Student: The target is the PAS domain S-box protein from Sulfurimonas, perhaps only one domain of it.
Target sequence: MEHDNHFEFSANSSKDGIWSYDILKQEFNLSKEWKKRLGFAQDEKLGYFDYLGLIPDENRFDHHNAMHDVLENHSGELEYVHFTIQYPLITKSGEELEIEDIGNIFFNDDKKPVKIAGFHRDITNR
Starting binder, 64 residues: MSEEKKKYLDYLDRLEEKFKKENGGSDPVLEEIFRKFKQAIKDGDDELAFDYYKMLLKRLKELQ

Computed backbone of the complex, before any changes:
């Protein structure tokens, strides 16, 4: 009973990093704990393209292709597209993580992306 | 400029070189997109950078 799924669920949720990127306002936000996990000071400014710099070179092209596919799957009937993509990430301290990135890309009336929001899930050691 | 941003910009340079080799030379459209994307990143203009990011991703796919 004391070792049931409730305890495991709580532990897993602590690994998730809520993030958002308001492209028009140029605001890239990570949850406090996730930013710390990646090796950044809380007052350190981090941009979306700074974050992409943490993806190893050999994996960035696959990430670009996945991102392209997500952006092209916009049906035009919805103002957002849902995505799930996976990629490795190397933190500033050199820790290697495997990230499941789950979220939505939001579009304006001209089909231009204006916001991305979701979570980074650490799936390393599964 | 952050270390992470430098890594990404350096990666973009290498990616452009890879495509030139694979396609037997420069593609003028892709070359201009890379130039403007890198400059927008350096300028900290995220809206413009993301416009060129989307254009870059599309052009790279077209050339594969």
């Amino acid at each position: 009973m004391e070792h049931d799924n409730h305890f495991e669920f709580s532990a897993n949720s602590s690994k998730d990093g809520i993030w958002s990127y308001d492209i028009l306002k140029q605001e890239f936000n990570l949850s406090k704990e996730w930013k710390k996990r990646l090796g950044f000071a809380q007052d350190e400014k981090l941009g979306y393209f700074d974050y992409l710099g943490l993806i190893p070179d050999e994996n960035r092209f696959d990430h670009h292709n996945a991102m392209h596919d997500v952006l092209e799957n916009h049906s035009g009937e919805l103002e957002y597209v849902h995505f799930t993509i996976q990629y490795p990430l190397i933190t500033k301290s050199g820790e290697e993580l495997e990230i499941e990135d789950i979220g939505n890309i939001f579009f304006n009336d001209d089909k231009k992306p204006v916001k991305i929001a979701g979570f980074h899930r650490d799936i390393t050691n599964r | 400029m952050s270390e992470e941003k430098k890594k990404y910009l350096d990666y973009l340079d290498r990616l452009e070189e890879k495509f030139k080799k694979e396609n037997g030379g420069s593609d003028p459209v892709l070359e201009e997109i890379f130039r403007k994307f890198k400059q927008a990143i350096k300028d900290g203009d995220d809206e413009l950078a993301f416009d060129y990011y989307k254009m870059l991703l599309k052009r790279l796919k077209e050339l594969q």
Tutor: Every structure and every binding outcome here was computed by a predictive model; none was measured.

Student: The first round is K5->R, near the start of the binder's helix 1. What does it do?
Tutor: Predicted binding is essentially unchanged, so the starting design stays the current lead. Binder K5 lies against target D50. R5 stays there and adds a salt bridge to D50. Both side chains are positive beside a negative residue, which probably explains why so little changes.

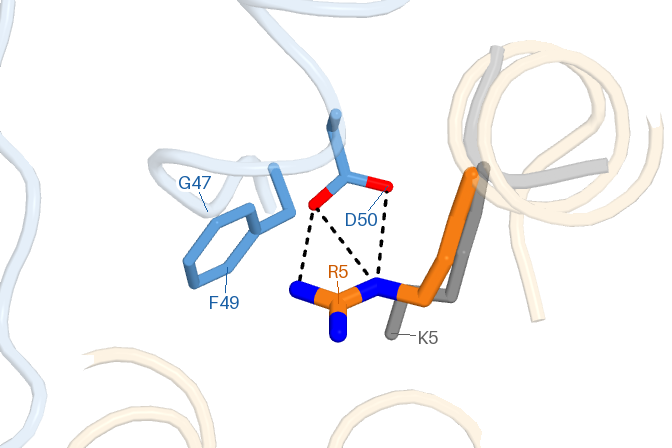
Close-up of K5->R with target residues G47, F49 and D50; the old side chain is gray, the new one orange and the target blue. Each close-up shows one of several predicted models, with close polar atoms joined by dashes; a bond that most other predictions lack is treated as absent in the text.

Student: Next, two replacements together: F37->M in helix 2 and D46->L at the start of helix 3.
Tutor: The pair ranks far lower and is dropped. In the current lead, F37 rests on target F49, while D46 hydrogen-bonds to Y21 and, through its backbone, to Q26. The model can't place the variant reliably, so there are no new contacts to compare. Leucine can't replace aspartate's polar side chain, which may contribute, but the pair hides each share.

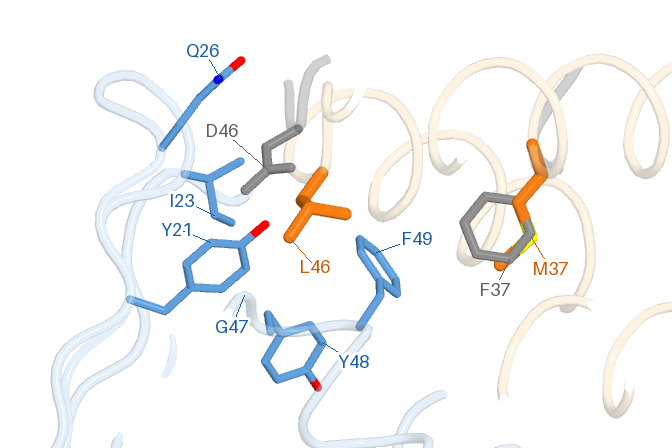
Close-up of F37->M and D46->L, laid onto the earlier design's pose, with target residues Y21, I23, Q26, G47, Y48 and F49.

Student: What about Y8->K in helix 1 with K58->L in helix 3?
Tutor: By the model, this version is much less likely to bind, and the current lead stands. Y8 touches target F49, L52, R60 and H64; K58 touches H68. With no dependable placement for the variant, the contacts can't show what failed. A positive lysine near R60 looks unfavorable, though that is only an inference.

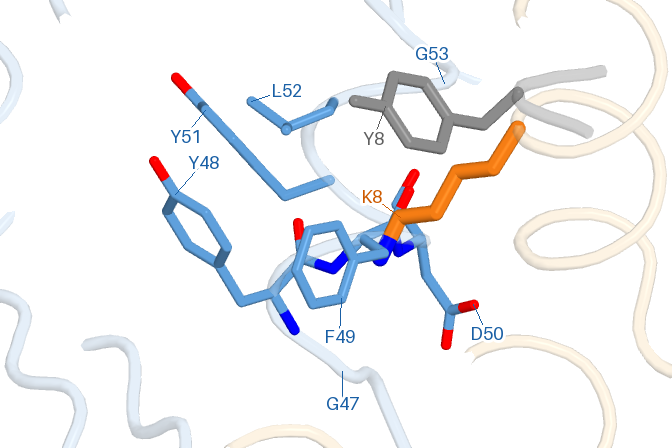
Close-up of Y8->K, laid onto the earlier design's pose, with target residues G47 to G53.

Student: Then L15->Y in helix 1 and D46->F in helix 3?
Tutor: Computed binding goes down sharply, so neither is kept. L15 had been against target F61, and D46 had its hydrogen bonds to Y21 and Q26. Again the predicted placement is unreliable. Phenylalanine lacks aspartate's charge and polarity, a possible reason, but L15->Y could be just as responsible.

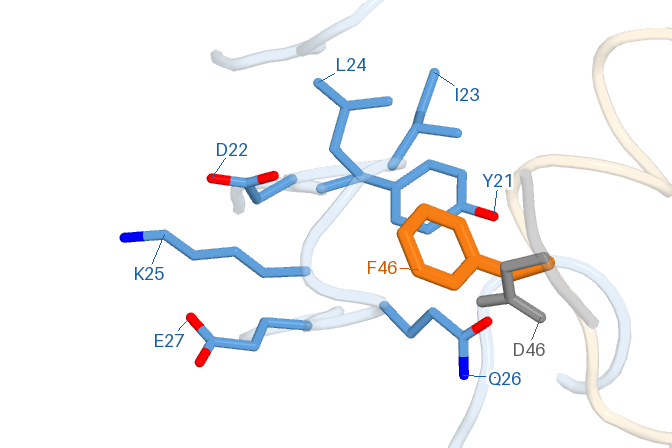
Close-up of D46->F, laid onto the earlier design's pose, with target residues Y21 to E27.

Student: D46->S keeps a small polar group there. It comes with K58->E, also in helix 3.
Tutor: It is still expected to be a far weaker binder, and the lead doesn't change. Serine is polar but uncharged, while K58->E reverses the charge beside target H68. Either might hurt. No trustworthy pose emerges, so the contacts can't separate them.

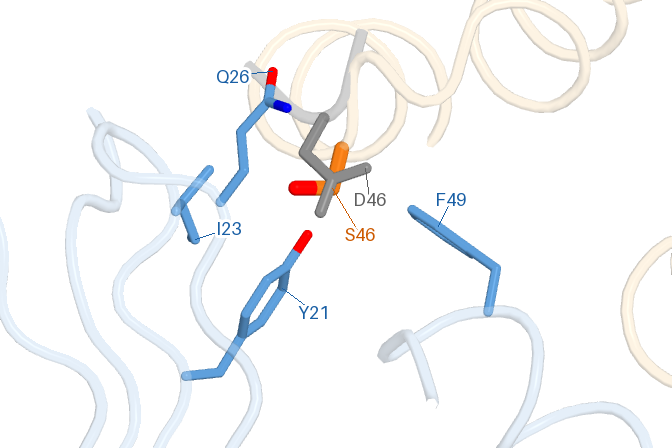
Close-up of D46->S, laid onto the earlier design's pose, with target residues Y21, I23, Q26 and F49.

Student: Now Y8->I in helix 1, plus G44->L in the loop before helix 3.
Tutor: This pair falls far down the ranking and is set aside. Isoleucine is greasy but lacks tyrosine's aromatic ring and hydroxyl, which may matter beside target R60 and H64. G44, meanwhile, gives a backbone hydrogen bond to Q26. The variant's position is too uncertain to say which replacement costs more.

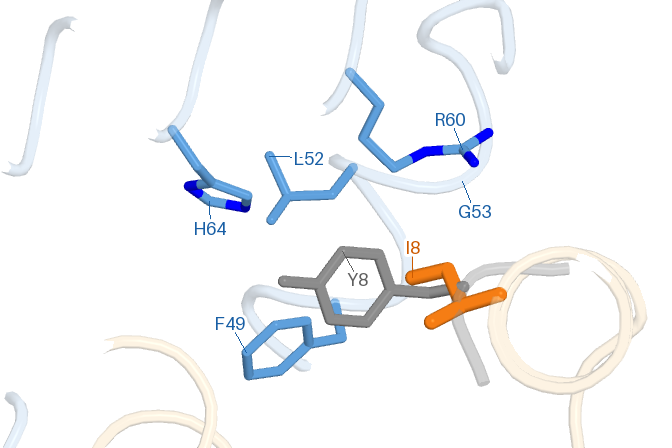
Close-up of Y8->I with target residues F49, L52, G53, R60 and H64.

Student: The next round joins E4->P, early in helix 1, with L30->G in helix 2.
Tutor: Predicted binding is improved, and both replacements carry forward in a new current lead. E4 had touched target F40, D50, L54 and K92. P4 keeps F40, L54 and K92, gains G53 and leaves D50. Losing a negative charge near D50 may help. Position 30 has no steady target contact before or after, so its share is unknown.

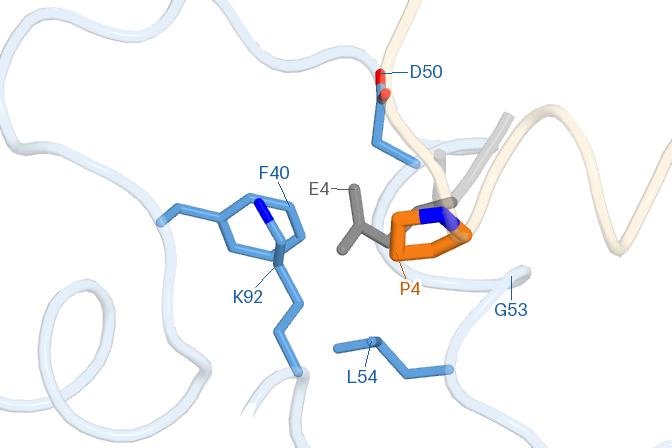
Close-up of E4->P with target residues F40, D50, G53, L54 and K92.

Student: On that lead, K54->V and K58->R, both in helix 3?
Tutor: This version ranks higher again, and both replacements are kept. K54 had leaned on target P113; V54 has only a marginal contact with L71. K58 had scarcely reached H68, whereas R58 forms a salt bridge with E72. That pairing of opposite charges may help, but the two replacements were never tested apart.

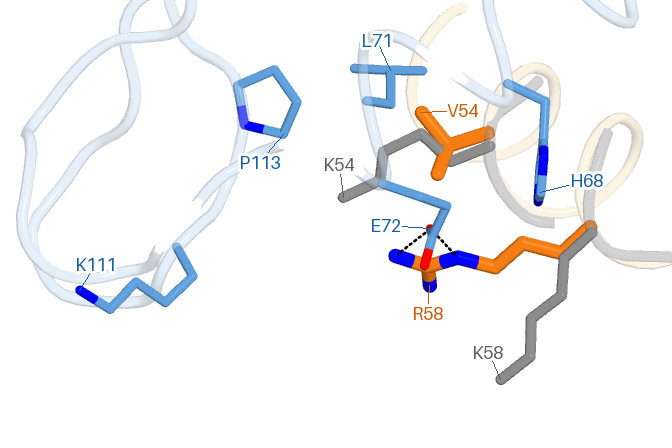
Close-up of K54->V and K58->R with target residues H68, L71, E72, K111 and P113.

Student: Then L15->V in helix 1 with F37->Y in helix 2.
Tutor: By the model, the pair is less likely to bind, so the current lead holds. Y37 stays against target F49, just as F37 did. V15 loses the slight contacts L15 had with F61 and H64. Valine's smaller size could explain that loss, but the added hydroxyl at 37 can't be ruled out.

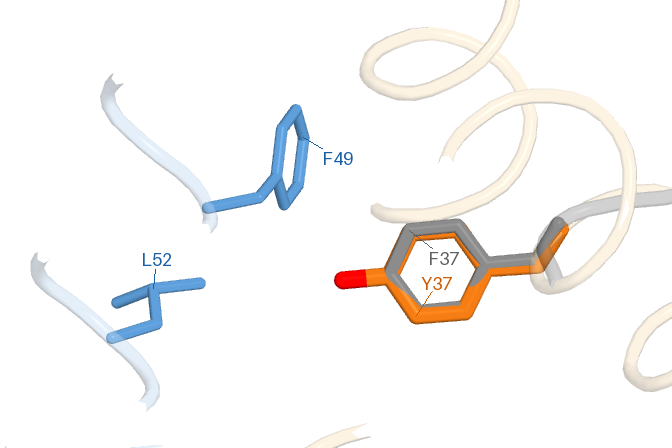
Close-up of F37->Y with target residues F49 and L52.

Student: A single replacement next: I41->L in helix 2.
Tutor: It is expected to be a stronger binder, and L41 joins the current lead. Both side chains are greasy, equal in size and packed on target F49, so the direct contact doesn't explain the gain. Elsewhere, binder F50 now reaches F49 and L60 reaches H64, while K5 loses a salt bridge to D50.

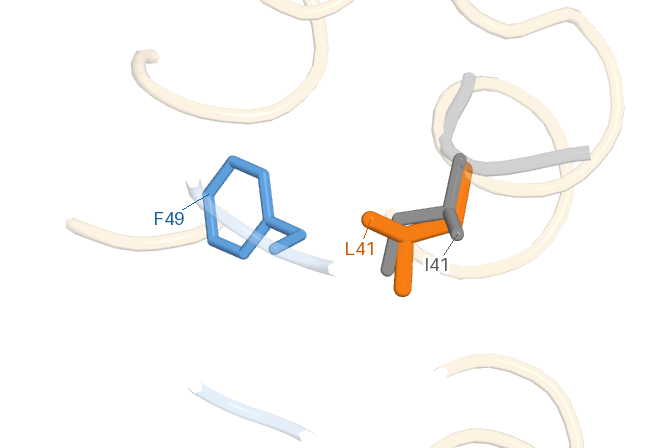
Close-up of I41->L with target residue F49.

Student: K5->R comes back, now on the newer lead.
Tutor: Predicted binding is unchanged once more, and K5 remains. As before, R5 holds its place against target D50 and adds a salt bridge. Keeping the positive charge seems to be enough here; the extra link brings no visible benefit.

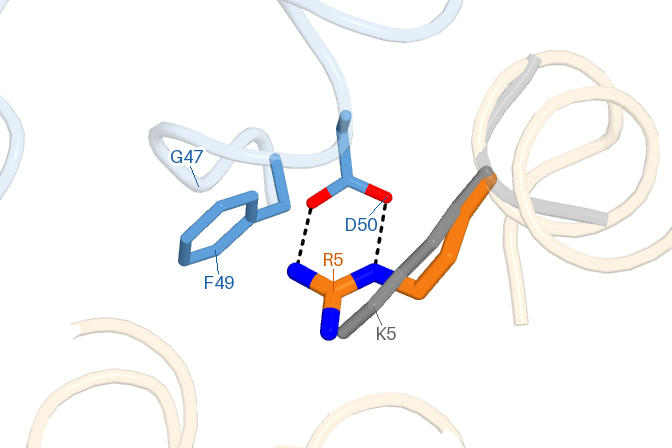
Close-up of K5->R on the newer lead, with target residues G47, F49 and D50.

Student: What happens with L57->Q, toward the end of helix 3?
Tutor: Computed binding drops a long way, and this time one replacement accounts for it. L57 packs on target H64, M67 and H68. Q57 gains hydrogen bonds to H64 and N65 and touches F61, but loses M67. A polar side chain probably suits this greasy spot poorly, even with new hydrogen bonds.

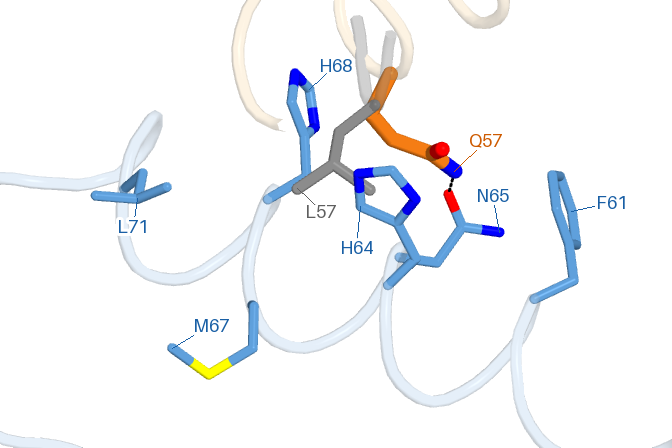
Close-up of L57->Q with target residues F61, H64, N65, M67, H68 and L71.

Student: And L57->F with K61->L, one turn further along helix 3?
Tutor: The pair ranks far lower, so L57 and K61 stay. F57 keeps target H64 and H68 but, like glutamine, loses M67. L61 still touches H68, though without lysine's charge. Phenylalanine's bulk may fit badly, but the K61 replacement clouds the answer.

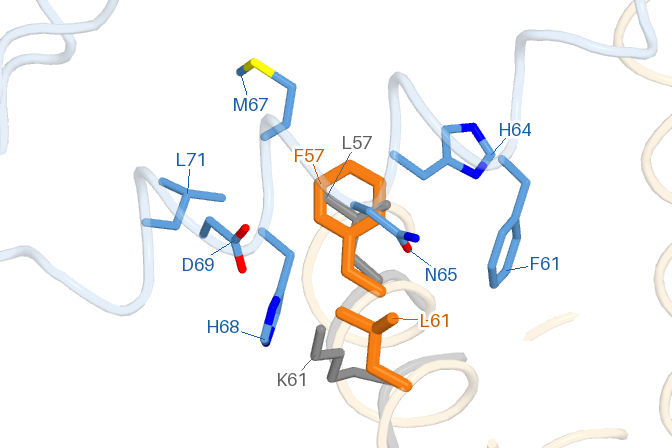
Close-up of L57->F and K61->L with target residues F61, H64, N65, M67, H68, D69 and L71.

Student: Two aromatics in helix 3 change next: F50->I and Y53->W.
Tutor: The model expects a much weaker binder, and the lead is untouched. F50 fills a patch of target Y21, I23, Y48, F49, P113 and I116; I50 keeps only Y21, I23 and F49. W53 swaps L52 for Y48 and H64 while holding F49. The smaller side chain at 50 is a likely contributor, not a proven one.

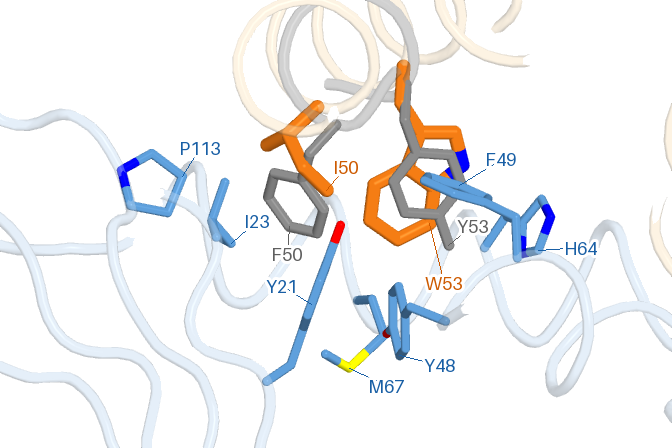
Close-up of F50->I and Y53->W with target residues Y21, I23, Y48, F49, H64, M67 and P113.

Student: Y8->Q in helix 1, with R58->T in helix 3?
Tutor: Predicted binding is greatly reduced, and both are rejected. Y8 now packs on target R60 and hydrogen-bonds to H64; R58 only grazes H68. Glutamine is polar but has no aromatic ring, a plausible loss. The variant has no reliable placement, and threonine also removes a positive charge.

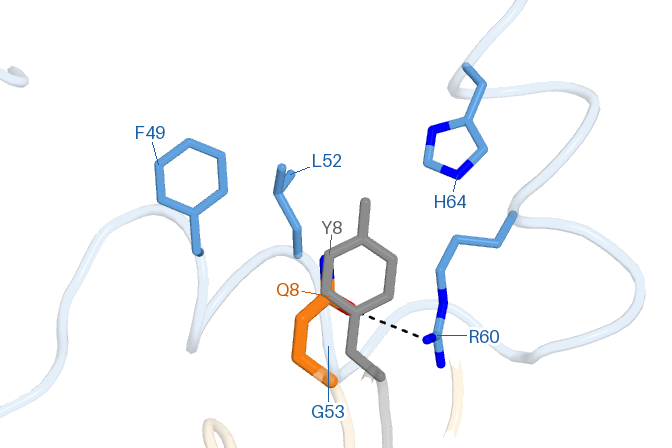
Close-up of Y8->Q with target residues F49, L52, G53, R60 and H64.

Student: P4->Q tests position 4 alone.
Tutor: It ranks lower, so proline stays. Q4 touches the same target residues as P4: G53, L54 and K92. The contacts therefore don't explain the drop, though a polar side chain may be less at home beside L54.

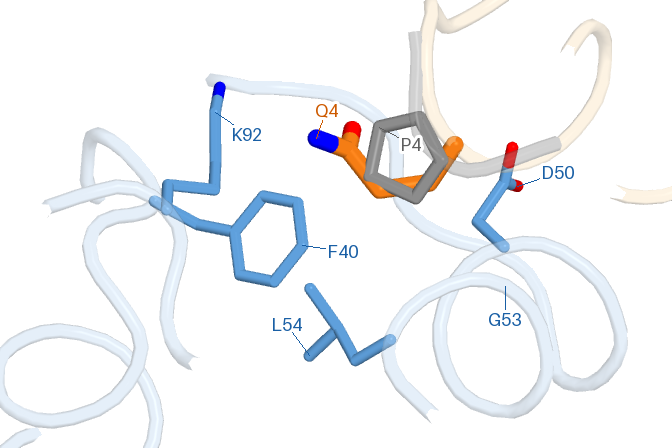
Close-up of P4->Q with target residues F40, D50, G53, L54 and K92.

Student: D51->Q in helix 3 removes a negative charge.
Tutor: Predicted binding is about the same, and the current lead keeps D51. Its salt bridge with target K112 disappears, and Q51 has no steady contact. That bond seems to add little in the model.

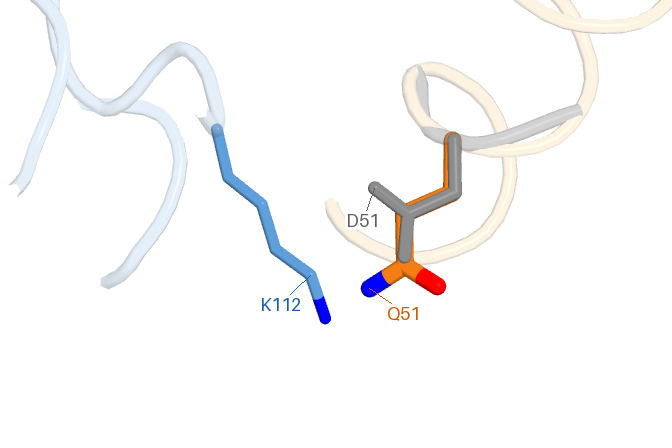
Close-up of D51->Q with target residue K112.

Student: Last, Y11->F in helix 1 and L57->R in helix 3.
Tutor: The pair is far less likely to bind, by the model, and isn't adopted. F11 keeps target R60, gains F61 and loses D57. R57 keeps H64 and H68 but loses M67. A charged side chain at 57 probably fits poorly, though Y11->F may share the blame.

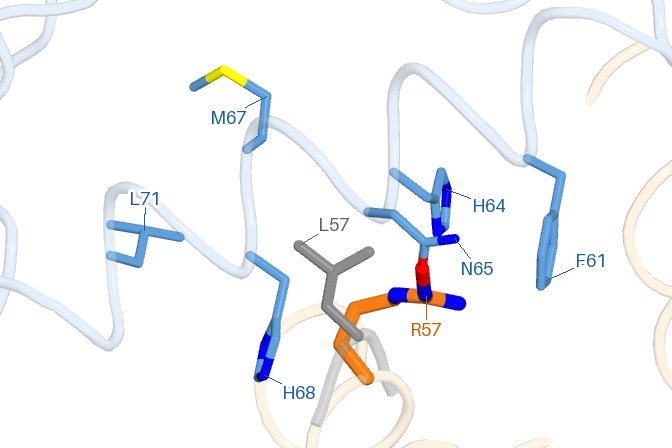
Close-up of L57->R with target residues F61, H64, N65, M67, H68 and L71.

Student: So which design finishes on top?
Tutor: The one carrying E4->P, L30->G, K54->V, K58->R and I41->L, which ranks far higher than the start.
Final sequence: MSEPKKKYLDYLDRLEEKFKKENGGSDPVGEEIFRKFKQALKDGDDELAFDYYVMLLRRLKELQ

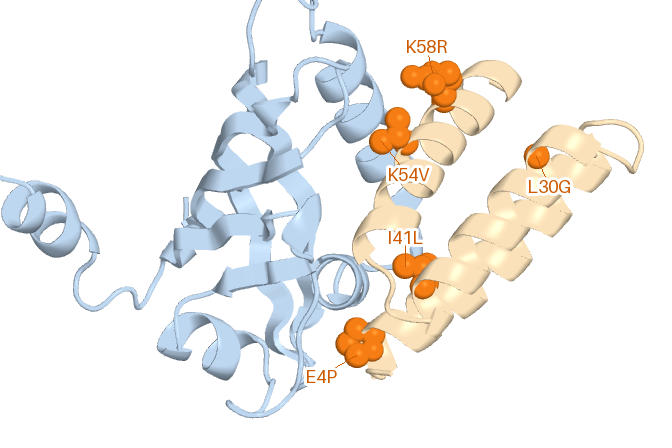
The whole final complex, target pale blue and binder pale orange, with side chains that differ from the start as orange spheres.

Student: What does this target want from a binder?
Tutor: The predictions favor a greasy core. Position 57 wants leucine against target H64, M67 and H68: glutamine alone fails there, and phenylalanine and arginine fail in pairs. Position 50 probably wants a large aromatic for the patch around Y21, I23, Y48, P113 and I116. Leucine at 41 does better than isoleucine against F49, and proline at 4 does better than glutamine.

Keep tyrosine at 8, near R60 and H64, and aspartate at 46, near Y21 and Q26. Every replacement tried at either position ranks far lower, but always alongside another, so that advice is less certain.

Charge matters unevenly. Position 5 accepts lysine or arginine beside D50, and the salt bridge from D51 to K112 looks dispensable. V54 and R58 help as a pair, with their shares unknown. Above all, avoid trading the greasy contact at 57 for new hydrogen bonds.